User: How does this nanobody sit on its target, the cellobiose-specific PTS IIA component from Anaerolineae?

Target: MEKTTHFNMVEIATNVIVFAGNARNLIMKALNAAYDEDFETAREYMDQAENELRAAHRTQTEVIQSEARGEKLEISLLMNHAQDTLMAAMTELNLAKQLVRMIQKFGGKQD

Starting binder: EVQLVESGGGLVQAGGSLRLSCVASGIPFRYRFNAWYRQPPGNERDWVATILGEATNYADSVKGRFTVSRDNAKNTLYLQMNSLEPEDTATYYCWDVFYGIWGQGTLVTVSS

Predicted starting complex, target first:
């Protein structure tokens, strides 16, 4: 009724870590597919990974917006870990996209 | 390929208990950070519990009734579910931080 923002910080942090972890797994699958020169499958996995990271980012953004409005939030090392995990996964996505481009450009010249 | 395998689900009457298990094929749970989620029929997957090292935390709806634990020697994650209610009917999934995947799930049906 009058609850505007009630955050279970363990639930939120776990959700962020789960979505980011799922994305990381998909990124590795995309790289494996690209190594096998199956670039269609690699692109599909990469798209799925991006969707997982978008979900993680939305979840984290809701908490950040609450803090920006001045609402009190419980400080948590677990939430810090969740944010670090999300940033690491986003970095991995960006690097993996470049690795796939490198494989596409140079991989077909061997053998 | 690594898989998480949940087991122990089934049909149980309200007030009853079940213990769910989760094992990883071929590679042990290493980082001691696991979670249980559940997906009620026709609904989205919801967080149930987190275990990080020895620390546990639960959704309000299951607090006091469910207990998550891990047996490192058996490389198995458990969810002990007591005082089951029809609203607990769902497919239950485990998750591990290292694998970053869902298992196949195990169905729990609680009848009145």
């Amino acid at each position: 009724m009058e609850k505007t923002t009630h955050f279970n910080m363990v639930e939120i942090a776990t959700n962020v870590i789960v979505f980011a972890g799922n994305a990381r797994n998909l990124i590795m699958k995309a790289l494996n597919a690209a190594y096998d020169e199956d670039f269609e499958t690699a692109r599909e996995y990469m798209d799925q990974a991006e969707n997982e990271l978008r979900a993680a980012h939305r979840t984290q953004t809701e908490v950040i917006q609450s803090e920006a409005r001045g609402e009190k939030l419980e400080i948590s090392l677990l939430m810090n870990h969740a944010q670090d995990t999300l940033m690491a996964a986003m970095t991995e996505l960006n690097l993996a996209k470049q690795l796939v481009r490198m494989i596409q450009k140079f991989g077909g010249k061997q053998d | 390929e690594v898989q998480l395998v949940e087991s122990g689900g089934g049909l149980v009457q309200a007030g009853g208990s079940l213990r769910l298990s989760c094992v990883a094929s071929g590679i042990p749970f290493r980082y001691r950070f696991n979670a249980w989620y559940r997906q009620p029929p026709g609904n989205e997957r919801d967080w149930v519990a987190t275990i990080l090292g020895e620390a546990t935390n639960y959704a309000d709806s299951v607090k006091g009734r469910f207990t998550v634990s891990r047996d490192n020697a058996k490389n198995t994650l458990y969810l002990q579910m007591n005082s089951l209610e029809p609203e607990d009917t769902a497919t239950y999934y485990c998750w591990d931080v290292f694998y970053g995947i869902w298992g196949q799930g195990t169905l729990v049906t609680v009848s009145s």

Reply: It lies against a largely helical surface. Numbered sequentially, the binder's framework residues Y37, W47 and W102 cover the target's N8, E11, T14 and V18. CDR1's F33 meets target I17 and L78, while CDR2's T50 and CDR3's W95 hydrogen-bond to T14 and N22, respectively. All structures and outcomes here are computed, not measured.

User: Does a mutant with P to T at position 28, F to R at 98, Y to S at 99 and G to N at 100 match, exceed or fall short of the starting binding?

Reply: It falls far short in the prediction. CDR3's Y99 and G100 originally graze the target near N25, but the mutant cannot be placed reliably, leaving the cause unclear.

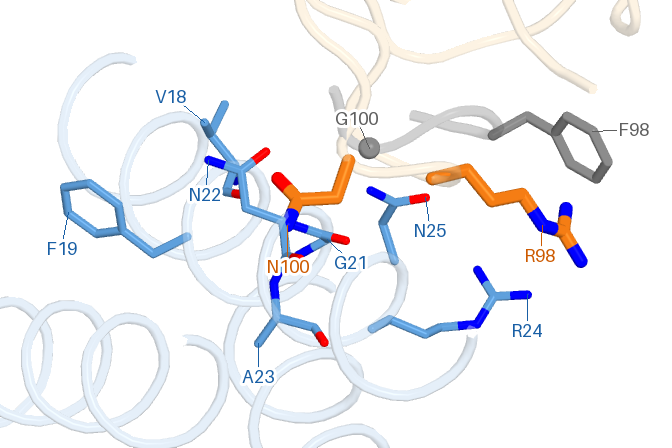
Binder swaps at 98 and 100, overlaid on the earlier pose near target G21, N22 and N25, with old side chains gray, new ones orange and target residues blue. Only one of the repeated predictions is pictured each time, with dashes for its possible hydrogen bonds; a bond that most other predictions lack is treated as absent in the text.

User: Could N to V at position 57 and Y to S at 99 cost the binder some grip?

Reply: Yes, the predicted grip loosens greatly. CDR2's N57 originally rests on target V10, and no dependable pose emerges. Both mutants so far lose the ring at 99, making that a suspect.

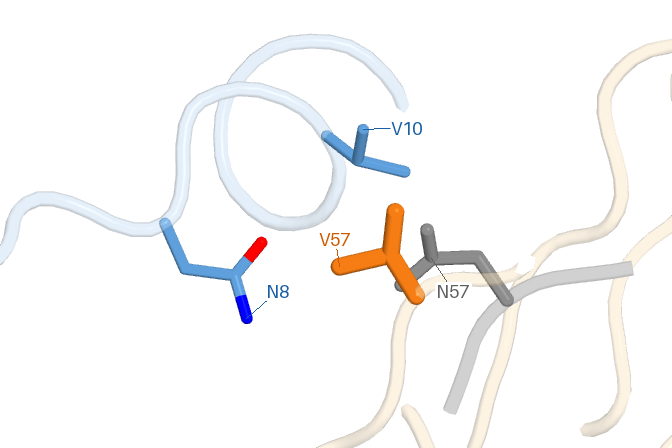
N to V at binder position 57, beside target N8 and V10.

User: Would A to R at position 59 with V to D at 97 be preferred?

Reply: Yes, it is predicted to bind better and becomes the running best. Neither new side chain steadily touches the target, so the benefit may be indirect. Binder F33 gains target T14, W95 gains G21, and Y99's backbone bonds to N25, although I101 loosens there.

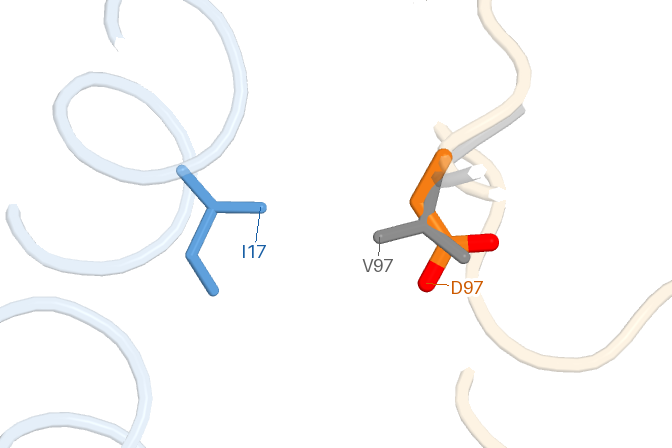
V to D at binder position 97, near target I17.

User: True or false: T to N at position 50, Y to F at 99, G to E at 100 and I to N at 101 boost affinity.

Reply: False; predicted affinity stays about level, so the running best stands. Binder N50 preserves the hydrogen bond to target T14, and E100 forms a salt bridge with R24. Binder W47 loses target N8, perhaps offsetting that gain.

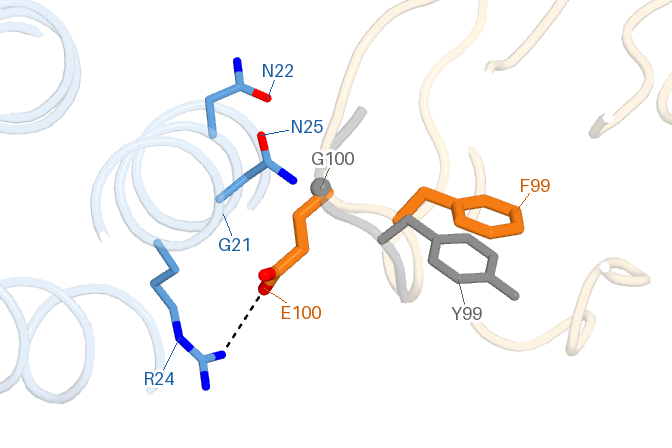
Binder swaps at 99 and 100, near target G21, R24 and N25.

User: Classify binding after F to I at position 33, A to E at 55 and G to H at 100: increased, decreased or unchanged?

Reply: Increased, as modelled, and all are carried forward. Binder H100 lies against target G21 and R24 and hydrogen-bonds to R24 and N25, plausibly filling space that glycine leaves empty. I33 keeps target L78 but trades T14 and I17 for H81, while E55 makes no steady contact. No swap can be credited alone.

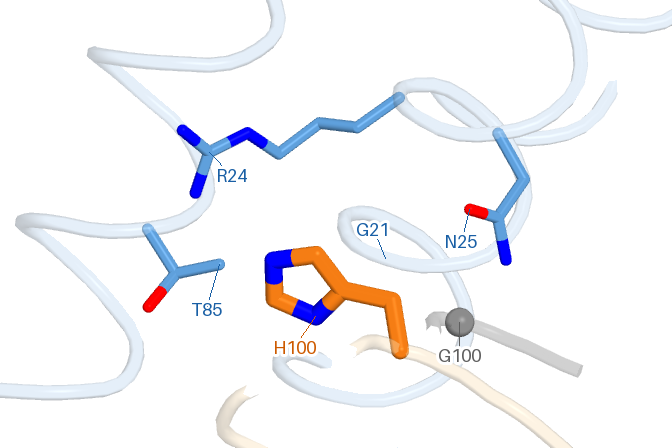
G to H at binder position 100, beside target G21, R24 and N25.

User: How does I to T at position 33, T to V at 50, Y to D at 58 and Y to W at 99 compare with the running best?

Reply: It falls far short computationally, with no reliable pose. Valine lacks the hydroxyl that binder T50 offers target T14, and threonine at 33 gives L78 less hydrophobic surface. Either might contribute.

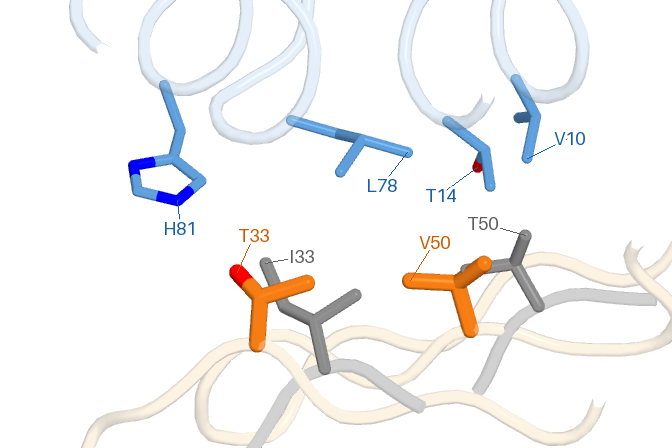
Binder swaps at 33 and 50, near target V10, T14 and L78.

User: Could N to W at position 57, W to T at 95 and H to L at 100 weaken the grip?

Reply: Yes, the modelled grip is far looser. Binder T95 only brushes target V18, and L100 gives up the hydrogen bonds to R24 and N25. The binder shifts, with W57 reaching target E74 and E55 coming close to that same negative charge.

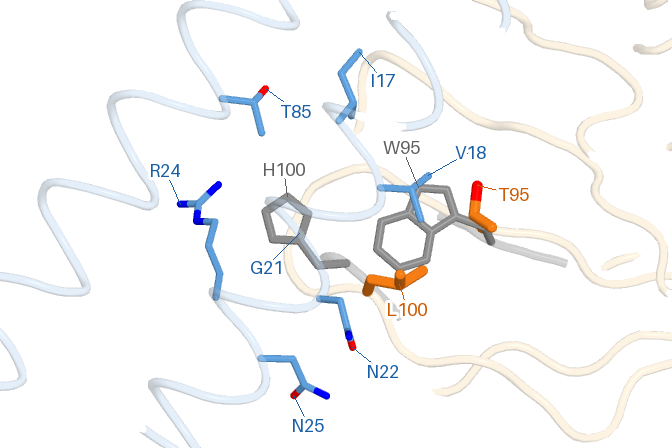
Binder swaps at 95 and 100, near target V18, G21 and R24.

User: Would N to A at position 34, A to P at 35, L to T at 52 and N to G at 57 engage the target better?

Reply: Yes, predicted binding improves, making this the running best. CDR1's P35 presses against target T14, while the smaller CDR2 residues ease away from L78 and V10, perhaps allowing closer seating. Binder I33 trades H81 for I17, Y58's backbone bonds to N8 and W95 bonds to N22, though H100 loses its hydrogen bonds.

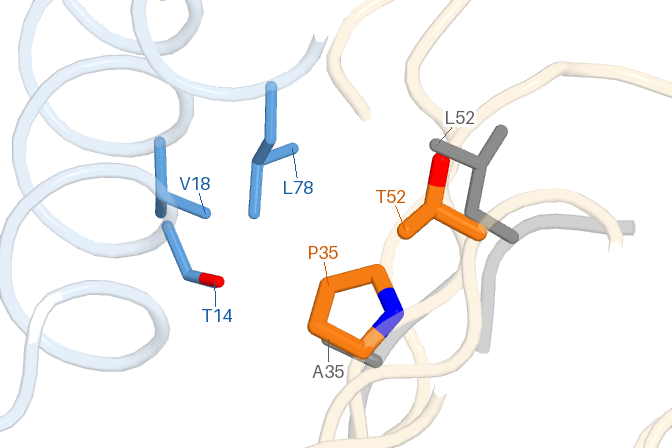
Binder swaps at 35 and 52, near target T14, V18 and L78.

User: True or false: I to Y at position 33, P to K at 35, D to G at 97 and I to V at 101 raise affinity.

Reply: False; predicted affinity plunges, and the placement is uncertain. Lysine may fit poorly where binder P35 meets target T14, and glycine cannot reproduce the hydrogen bond D97 now makes with target H81.

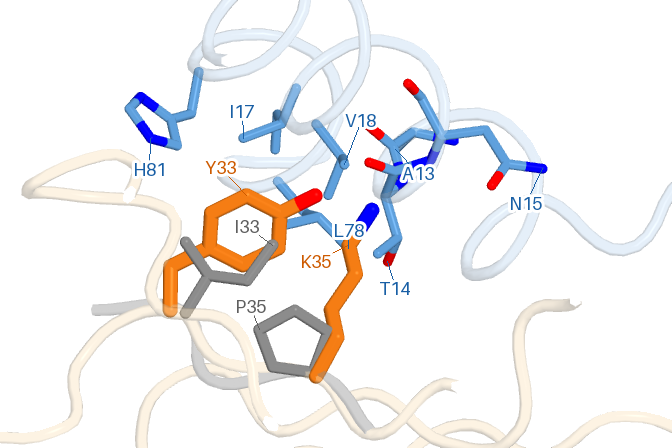
Binder swaps at 33 and 35, overlaid on the earlier pose near target T14, I17 and L78.

User: Which way does binding move with I to T at position 33, H to R at 100 and I to T at 101?

Reply: It decreases in the prediction. Binder T33 keeps target L78 but loses I17. R100 gains a backbone bond to N25 yet puts positive charge beside target R24, a likely penalty.

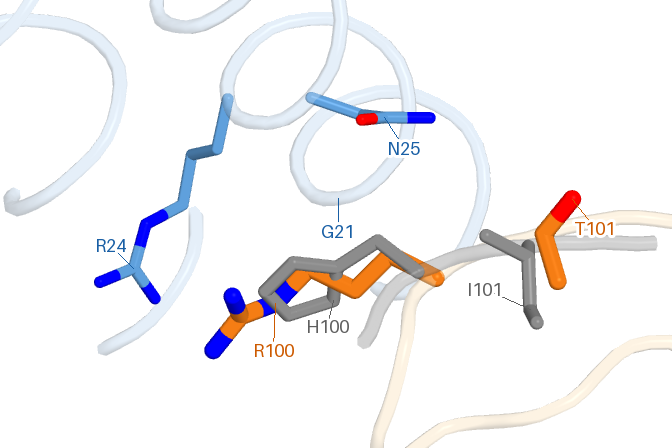
Binder swaps at 100 and 101, near target R24 and N25.

User: Does T to F at position 50, G to E at 57, Y to L at 58 and D to S at 97 retain the running best's binding?

Reply: No, predicted binding falls far short, without a trustworthy pose. Binder F50 cannot replace threonine's hydrogen bond to target T14, and the added bulk at 50 and 57 may crowd V10.

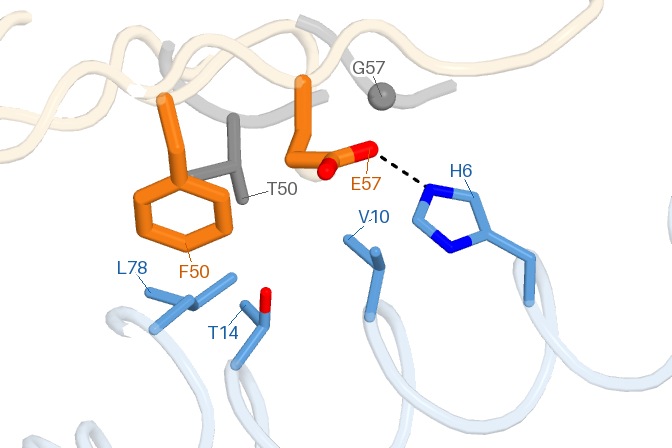
Binder swaps at 50 and 57, near target V10 and T14.

User: Could I to T at position 33, Y to A at 58 and R to T at 59 cost some grip?

Reply: Yes, the computed grip loosens. Binder T33 again misses target I17, and positions 58 and 59 let go of N8. A new salt bridge from binder E55 to target K72 apparently cannot compensate.

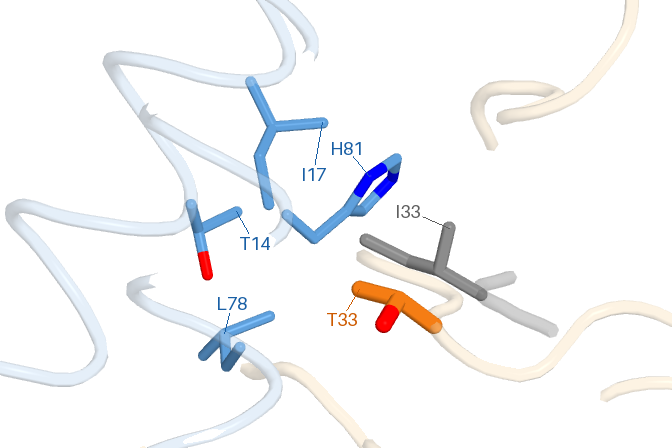
I to T at binder position 33, near target I17 and L78.

User: Would Y to R at position 58 with D to F at 97 be preferred?

Reply: No, the running best is predicted to bind better. Binder R58 keeps the backbone bond to target N8. F97 touches I17 and H81 but forfeits the hydrogen bond, suggesting that H81 favors a polar partner.

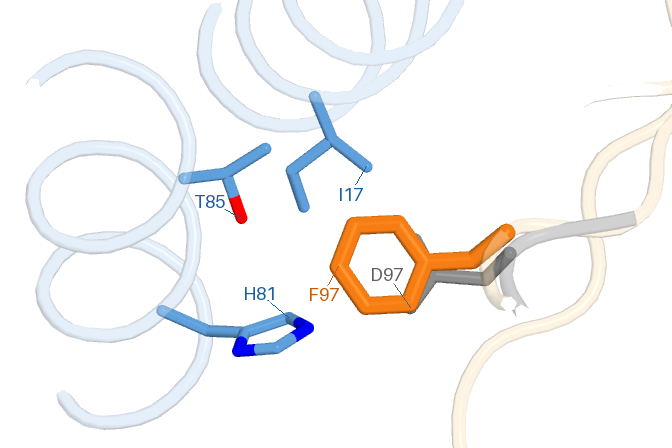
D to F at binder position 97, beside target I17 and H81.

User: True or false: T to I at position 50, G to D at 57, Y to L at 99 and H to Y at 100 boost affinity.

Reply: False; modelled affinity drops. Binder I50 touches target T14 without hydrogen-bonding, D57 presses on V10, and W47 and Y58 lose N8. Those changes seem to outweigh new bonds from binder L99 to N25 and Y100 to R24.

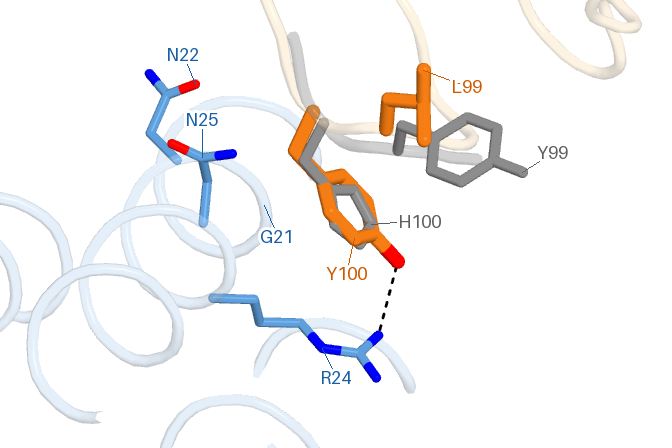
Binder swaps at 99 and 100, near target R24 and N25.

User: Classify the effect of R to L at position 32, W to V at 95 and H to Y at 100.

Reply: Predicted binding is decreased. Binder W95 spans target I17, V18 and G21 and bonds to N22, whereas valine reaches only V18. Since G21 has no side chain, a broad ring probably suits this stretch of helix. Binder Y100 also loses R24.

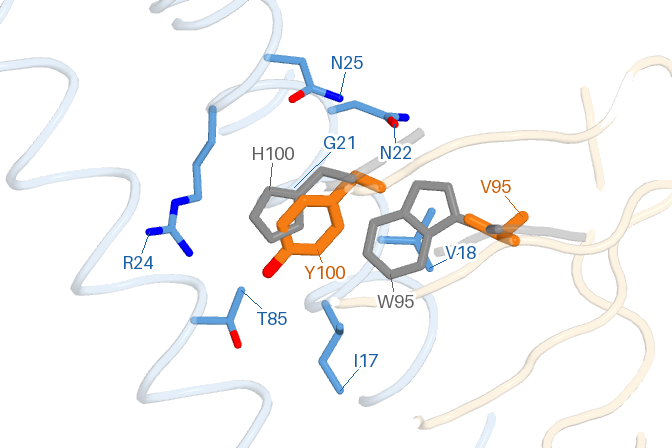
Binder swaps at 95 and 100, near target V18, G21 and N22.

User: Where does A to L at position 34, E to D at 54, D to S at 97 and H to N at 100 stand against the running best?

Reply: Far below it in predicted binding, with no settled pose. The swaps remove the binder's carboxylate facing target H81 and its ring against G21 and R24, but their separate effects are unknown.

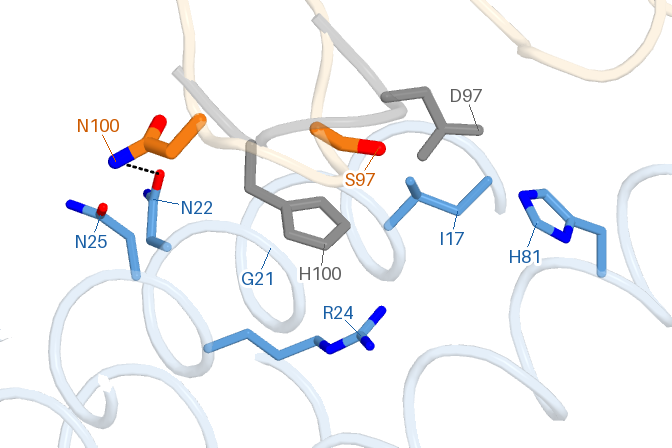
Binder swaps at 97 and 100, near target G21, R24 and H81.

User: Could G to W at position 57 and I to Y at 101 loosen the grip?

Reply: Yes, the predicted grip loosens sharply. Binder W57 adds contact with target V10 and I75, and Y101 still only skims N25. The contacts do not explain the drop, though both mutants with W57 fare badly.

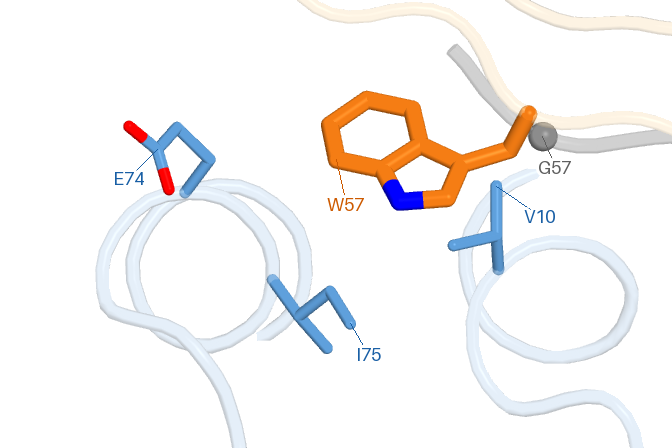
G to W at binder position 57, near target V10, E74 and I75.

User: Would I to L at position 33, Y to F at 58 and Y to W at 99 be preferred?

Reply: No; predicted binding is about equal, so the running best stays. Binder L33 holds target I17 but loses L78. F58 keeps the backbone bond to N8, W99 adds one to N25, and R32 bonds to H81, so these conservative swaps appear to balance.

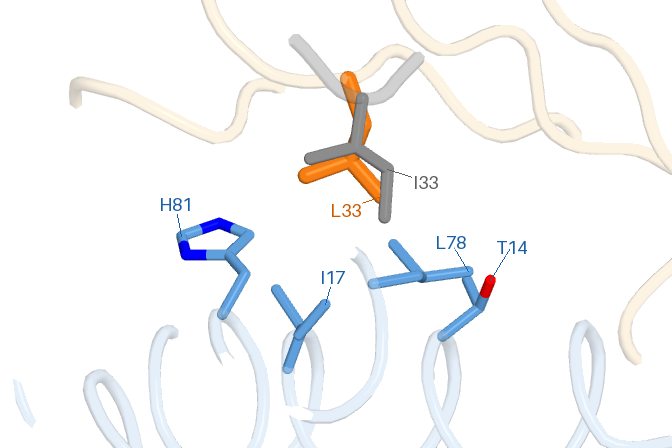
I to L at binder position 33, near target I17 and L78.

User: Which design is best overall?

Reply: The one carrying I33, A34, P35, T52, E55, G57, R59, D97 and H100. It is predicted to bind far better than the start, with moderate confidence in its interface.

Final binder: EVQLVESGGGLVQAGGSLRLSCVASGIPFRYRIAPWYRQPPGNERDWVATITGEETGYRDSVKGRFTVSRDNAKNTLYLQMNSLEPEDTATYYCWDDFYHIWGQGTLVTVSS

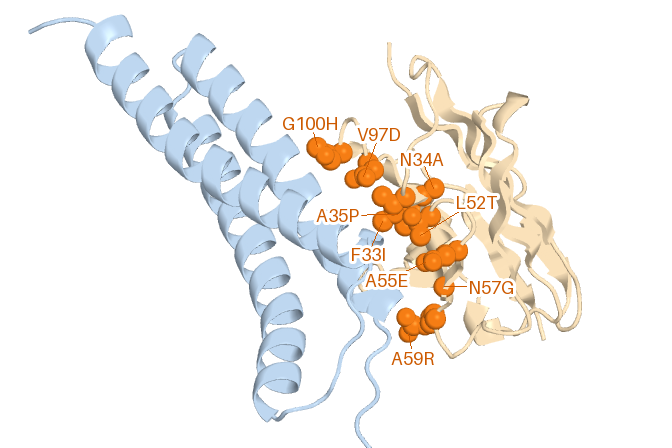
The final complex, with the target pale blue, the binder pale orange and changed side chains as orange spheres.

User: What does this target want from a binder?

Reply: The predictions favor broad aromatic cover of the target helix from V10 to N22, supplied by binder W95 and the unvaried Y37, W47 and W102. Around that, they favor a hydrophobic residue at 33 for target I17 and L78, proline at 35 against T14, and a small hydrogen-bonding side chain at 50. Aspartate at 97 suits target H81, and histidine at 100 suits G21 and R24.

They disfavor shrinking W95, threonine at 33, nonpolar residues at 50, bulk at 57, serine at 99 and positive charge beside target R24. Because the swaps come in groups, each preference remains an inference.